# Redesigning a minibinder against ribosomal protein S9

The target is bacterial protein S9, a component of the 30S ribosomal subunit. Its binding site is a largely helical surface where hydrophobic side chains lie among charged ones, and the binder is a 79-residue, three-helix miniprotein.

Target sequence: MIGVQKVEVKVPKGEVPERGARKRAVARVWIWQKNNPNPTHEIFINRIPYDKYFQDKYLQIVVRRPFELTQRTEKYVVFATVEGGGPSAQAQAVAHGIAKALVKKEPDLRKILKLHGLLTRDPREVERKKYGRRKARKTQQWKKR

Starting binder: GNRELFDAVMEVNAAYLGRMAAKRARGEDEATPEEREEFMRLHARFLELRALLTANGVSGETFLRWLVEFADELERRAQ

The two are predicted to dock like this:
């Protein structure tokens, strides 16, 4: 299949976007179920397939990460708009918006996305929670296996 | 065994988050070439470990359930 871009993506009526942000970048992310489940990442950013919008393979991984961590690639289509910031901030804003949209569709995914740092604006907060409170940290020393 | 693989997944995620935090503490959004390679390596390692768990009979739904149980345990320890 030729990598033909689909520039006309129709958001289903009634879908409300989730806002993602990183530094000066702001994303608005709509997500809905695919008509036919498939392993292809159907992610469209500013009316362009995500891997054409972000040609940097690292940033493509950043955008895909919420789906790959939750194993929901086959289930959803993503339409996003993003503005402001540079490419890295934009990719992170989109990923943040995707994570929030996934939680809205499937609340059970919240703990998983939070555990992997995709719902927080400050990654150091997630790192601090991984270590736990000082008392809980002391109790967890056996995990140094 | 599956426990060791799951622990390795969580260590990879912690490493990813720690490096992301260190990058942001430098006041920079753009990853250096070395940082990009490391982030991509850590993500590839995550996918590899997940594939190993699948090969050992751990379904995607079981893996997600283990992640939830792990998160719940961390919350209980924090109380």

Every structure and outcome here comes from computation, with no affinity measured. Each mutant is compared with the baseline, the best design so far, which stays in place unless a replacement improves on it.

## H43Y

Problem: Is H43Y likely to hurt the interaction with the target?

Solution: No, predicted binding stays about the same. In the binder's second helix, His43 packs against target Ile61 and hydrogen-bonds to Arg65 and Glu68. In a shifted pose, tyrosine still contacts Ile61 and Glu68 but bonds to target Arg64, apparently an even trade.

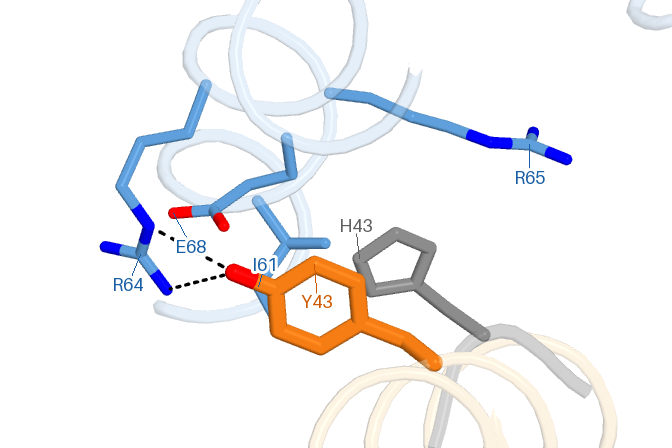
H43Y beside target Ile61, Arg64, Arg65 and Glu68, with the old side chain gray, the new one orange and target residues blue. Only one of the repeated predictions is pictured each time, with dashes for its possible hydrogen bonds; the text follows the consensus of the predictions, so the two can differ.

## L47P

Problem: Would L47P make the binder better?

Solution: Probably not; the prediction is worse. Binder Leu47, a turn further along, rests against target Glu68. Proline makes no lasting contact, and the pose moves. Lacking a backbone NH, it may also disturb the helix.

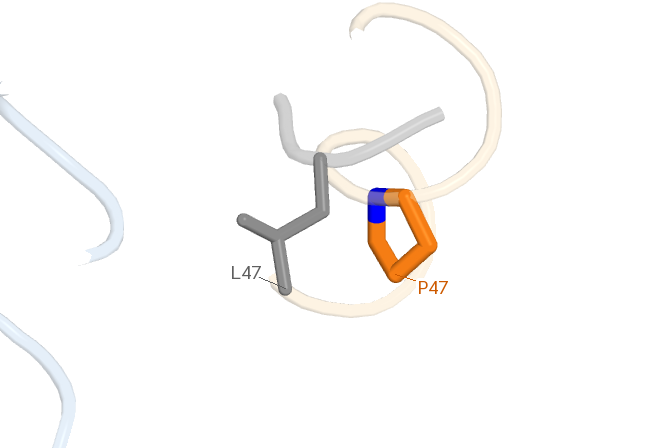
L47P, with the old binder laid onto the new pose and no target residue close enough to draw.

## R36W

Problem: Is the R36W mutant going to bind the target worse?

Solution: Yes, far worse by prediction. Early in the second helix, binder Arg36 forms a salt bridge with target Asp56 and lies against Tyr58. The mutant cannot be placed reliably, so crowding by the rigid tryptophan ring is only a guess.

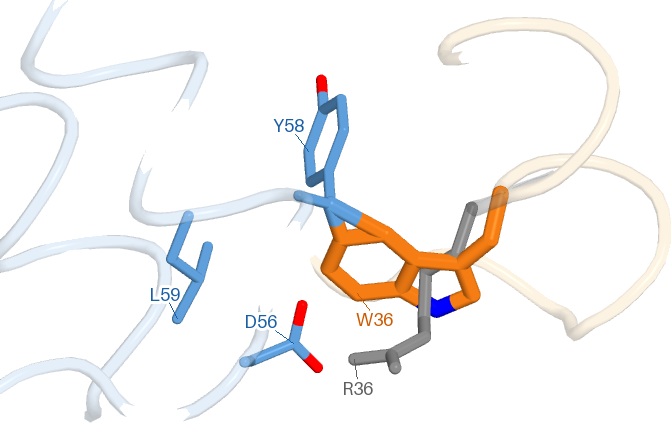
R36W with target Asp56, Tyr58 and Leu59.

## L47I

Problem: Could L47I boost the binder's affinity?

Solution: No, modelled binding stays level. Isoleucine only grazes target Glu68, where leucine packs against it. Binder Phe70 loses target Leu115 while binder Ala31 gains target Tyr58, among other changes that may offset each other.

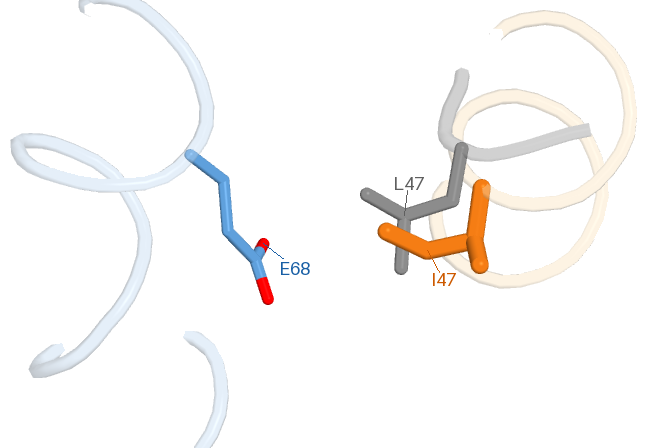
L47I next to target Glu68.

## L74F

Problem: Should we expect L74F to hurt the interaction?

Solution: No, it is expected to stay much the same. Binder Leu74, in the third helix, just brushes target Leu115. Phenylalanine packs against that leucine, as does binder Leu17, yet the added hydrophobic contact brings no clear benefit.

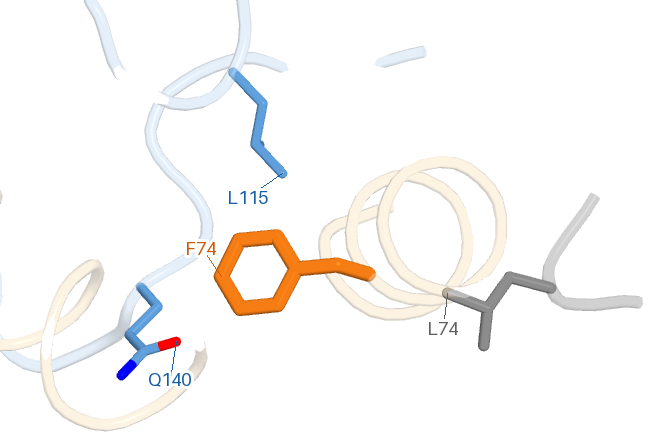
L74F with target Leu115 and Gln140, the old binder laid onto the new pose.

## N13L

Problem: Would N13L improve the binder?

Solution: Probably not; it is predicted to be far worse. From the first helix, binder Asn13 hydrogen-bonds to the backbone of target Leu115 and contacts His116. No dependable pose emerges for the mutant. Leucine is similar in size but cannot make that bond, suggesting that polarity matters here.

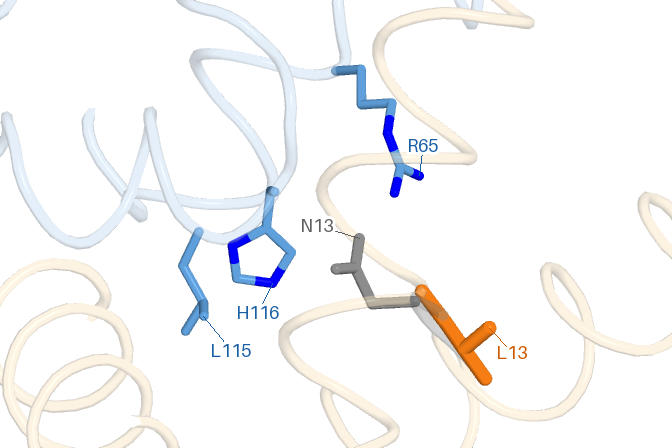
N13L laid onto the earlier design's pose, with target Arg65, Leu115 and His116.

## R77F

Problem: Will the R77F mutant bind worse?

Solution: No, about equally in the prediction. Near the binder's C-terminus, Arg77 skims target Trp142. The pose changes and phenylalanine settles against target Lys144 instead. This peripheral position seems to contribute little either way.

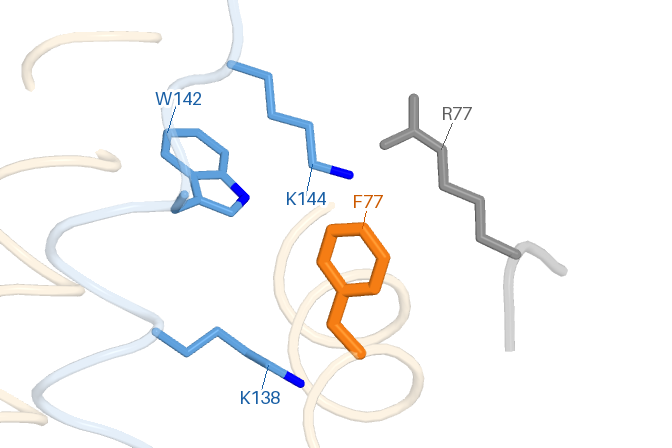
R77F with target Lys138, Trp142 and Lys144, the old binder laid onto the new pose.

## R36F

Problem: Could R36F strengthen binding?

Solution: No, predicted binding falls sharply. Phenylalanine keeps the contact with target Tyr58 but forfeits arginine's salt bridge to Asp56. Binder Met40 also loses target Tyr58, and binder His43 loses its bond to target Arg65. As with tryptophan, a bulky ring may fit poorly here.

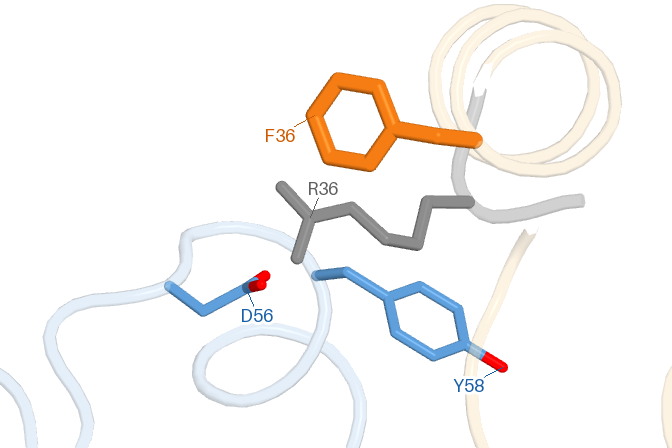
R36F with target Asp56 and Tyr58.

## L64A

Problem: Is L64A likely to harm the interaction?

Solution: No, the computed interaction is about unchanged. Binder Leu64, in the third helix, packs against target Thr70 and Ile112, which alanine hardly reaches. The pose adjusts, and new contacts, including binder Phe63 with target Gln71, may compensate.

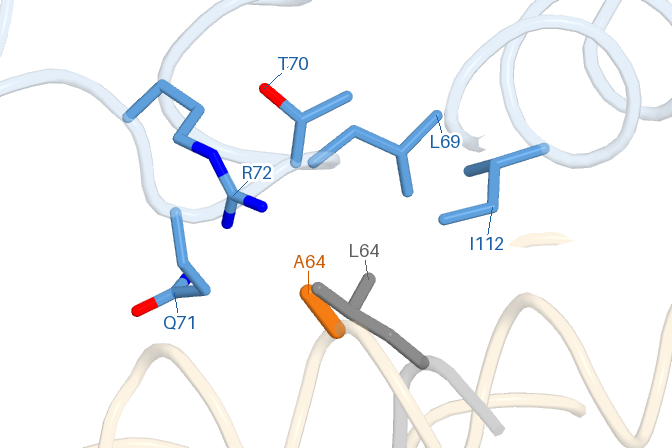
L64A among target Leu69, Thr70, Gln71, Arg72 and Ile112.

## R50H

Problem: Would R50H make a better binder?

Solution: Probably not; the prediction looks unchanged. Late in the second helix, binder Arg50 lies against target Gln71. Histidine keeps that contact and adds a hydrogen bond in a shifted pose. An exposed bond competes with water, which may explain the lack of gain.

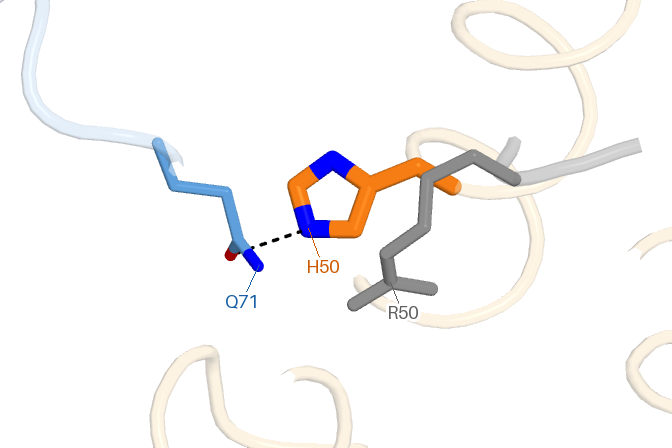
R50H beside target Gln71.

## A71E

Problem: Is the A71E mutant going to bind worse?

Solution: No, it is modelled to bind about equally. In the third helix, binder Ala71 lightly touches target Lys111. Glutamate could pair with that lysine, but it packs against target Leu115 instead. The binder shifts, and its Val68 trades target Ile112 for Lys111.

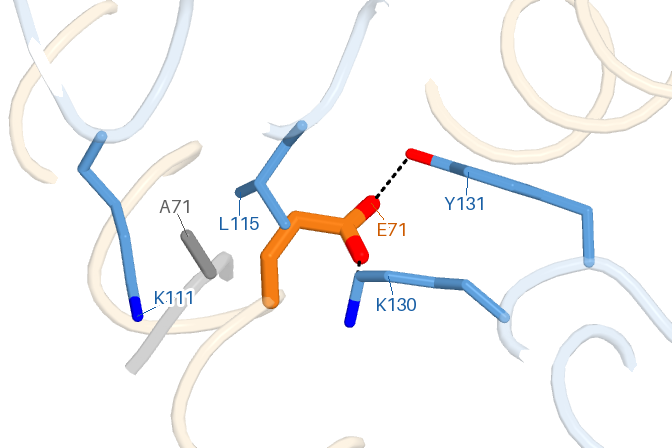
A71E with target Lys111, Leu115, Lys130 and Tyr131.

## R36S

Problem: Could R36S boost affinity?

Solution: Yes, it is predicted to boost binding, and it becomes the baseline. Serine gives up the salt bridge to target Asp56 but still contacts Tyr58. As the pose shifts, binder Ala31, Met40 and Phe46 gain contacts with target Tyr58, Lys57 and Glu68, respectively.

The salt bridge is evidently dispensable, so its loss alone cannot explain the aromatic mutants. A small side chain plausibly lets this helix seat better.

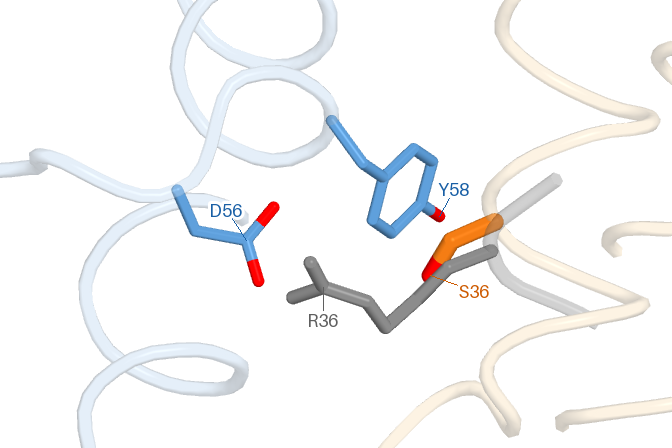
R36S with target Asp56 and Tyr58.

## R50L

Problem: Is R50L likely to hurt the interaction?

Solution: No, predicted binding holds steady. In the Ser36 baseline, binder Arg50 both packs against and hydrogen-bonds to target Gln71. Leucine scarcely meets it. Together with the histidine mutant, this suggests that the bond matters little.

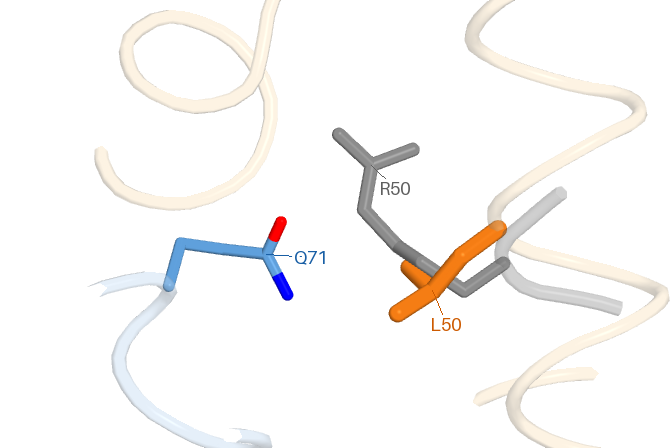
R50L beside target Gln71.

## H43D

Problem: Would H43D make the binder better?

Solution: Probably not; the computed result is worse. Aspartate keeps target Ile61 and forms a salt bridge with Arg64, but loses histidine's hydrogen bonds to Arg65 and Glu68. Tyrosine, which is tolerated, still contacts Glu68, so a short, negative side chain may be a poor neighbour for that glutamate.

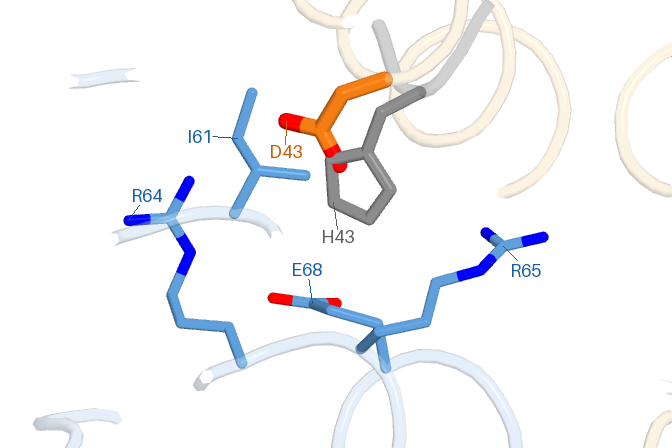
H43D with target Ile61, Arg64, Arg65 and Glu68.

## L47V

Problem: Will the L47V mutant bind worse?

Solution: Yes, worse according to the prediction. In this baseline, binder Leu47 only grazes target Glu68, and valine has no consistent contact at all. Binder Leu17 also loses target Val126. Since similarly branched isoleucine is tolerated, valine's shorter reach is a plausible cause.

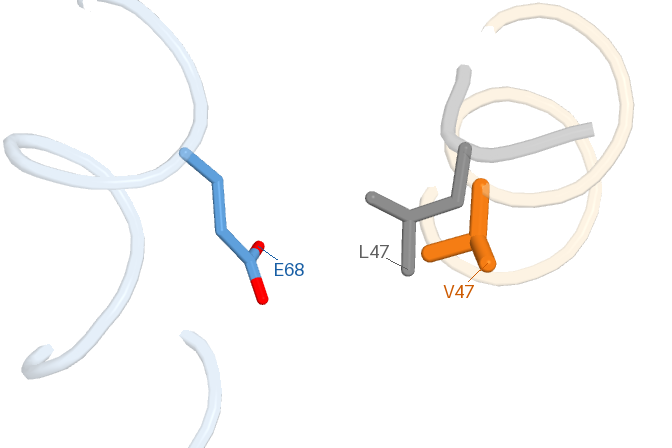
L47V near target Glu68.

## L47M

Problem: Could L47M increase affinity?

Solution: No, it is expected to stay level. Methionine brushes target Glu68 just as leucine does, and contacts elsewhere are unchanged. Its long, helix-friendly side chain fits the idea that reach matters here.

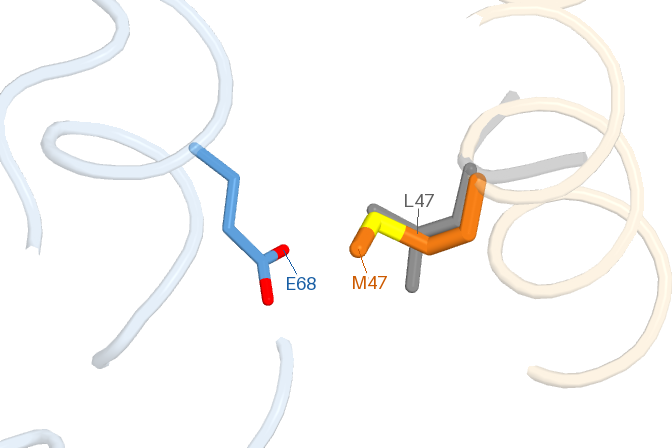
L47M near target Glu68.

## D72W

Problem: Is D72W likely to damage the interaction?

Solution: Yes, the predicted damage is large. Binder Asp72, in the third helix, forms a salt bridge with target Lys111. Tryptophan lies against the lysine but cannot pair with its charge, and binder Leu64 and Val68 both lose target Ile112. Lost charge and added bulk may each contribute.

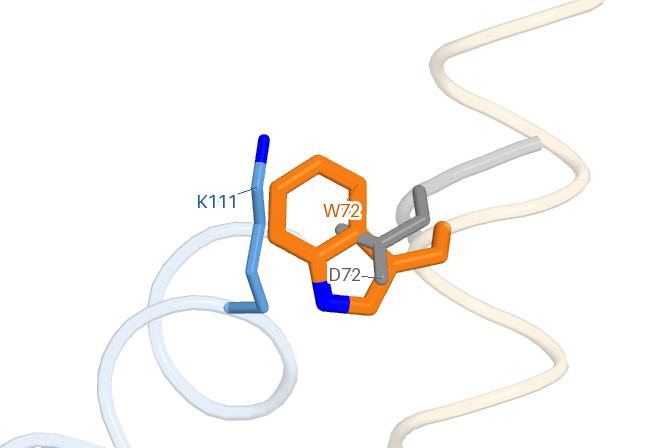
D72W beside target Lys111.

## L67Q

Problem: Would L67Q improve the binder?

Solution: Probably, yes; predicted binding improves, and this mutant becomes the baseline. In the third helix, binder Leu67 packs against target Ile112. Glutamine preserves that packing and adds hydrogen bonds to target His116 and the backbone of Leu69, while binder Asn13 gives up its bond to His116. The amide probably satisfies polar groups that leucine can only cover.

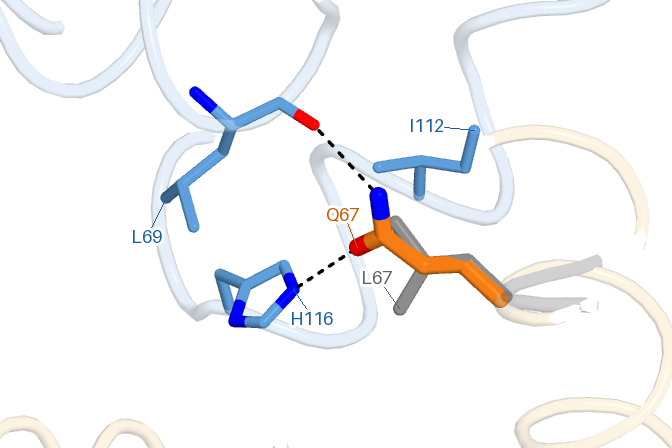
L67Q with target Leu69, Ile112 and His116.

## L74Q

Problem: Is the L74Q mutant going to bind worse?

Solution: No, about equally as modelled. Glutamine loses leucine's faint contact with target Leu115 and finds no regular partner. Binder Asn13 switches its hydrogen bonding from target Arg65 to His116 and the Leu115 backbone. As with phenylalanine, position 74 seems to matter little.

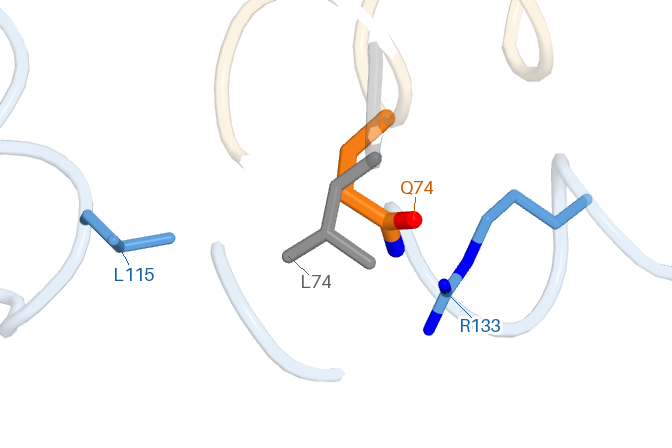
L74Q with target Leu115 and Arg133.

## The resulting design

The best design carries R36S and L67Q. It is predicted to bind far better than the starting binder, with a confidently modelled interface.

Final sequence: GNRELFDAVMEVNAAYLGRMAAKRARGEDEATPEESEEFMRLHARFLELRALLTANGVSGETFLRWQVEFADELERRAQ

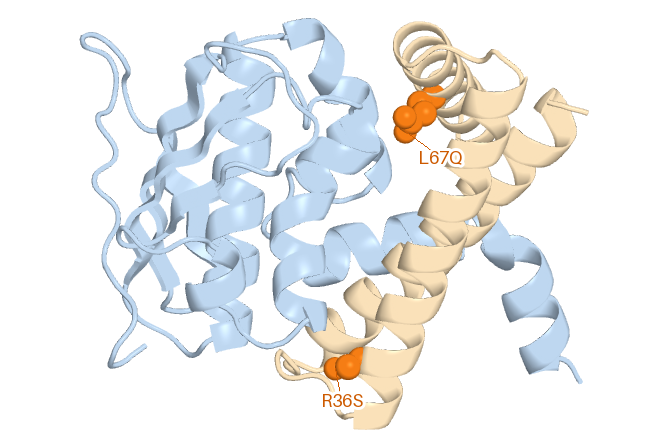
The whole final complex, with the target pale blue, the binder pale orange and side chains that differ from the start as orange spheres.

## What this target wants

The predictions favor a binder that covers target Tyr58 and Ile61 with its second helix, and target Ile112 and Leu115 with its third. Binder Phe39, Met40, Val68 and Phe70 supply hydrophobic packing there, though none is tested by replacement.

Polar side chains look valuable at particular binder positions: Asn13 near target Arg65 and His116, Gln67 between target His116 and the Leu69 backbone, and Asp72 opposite target Lys111. Binder position 36 favors small serine, position 43 accepts histidine or tyrosine, and position 47 suits leucine, isoleucine or methionine. Positions 50, 64, 71, 74 and 77 tolerate the replacements tried, without clear gain.

The predictions argue against aromatic rings at binder position 36, leucine at 13, aspartate at 43, proline or valine at 47, and tryptophan at 72.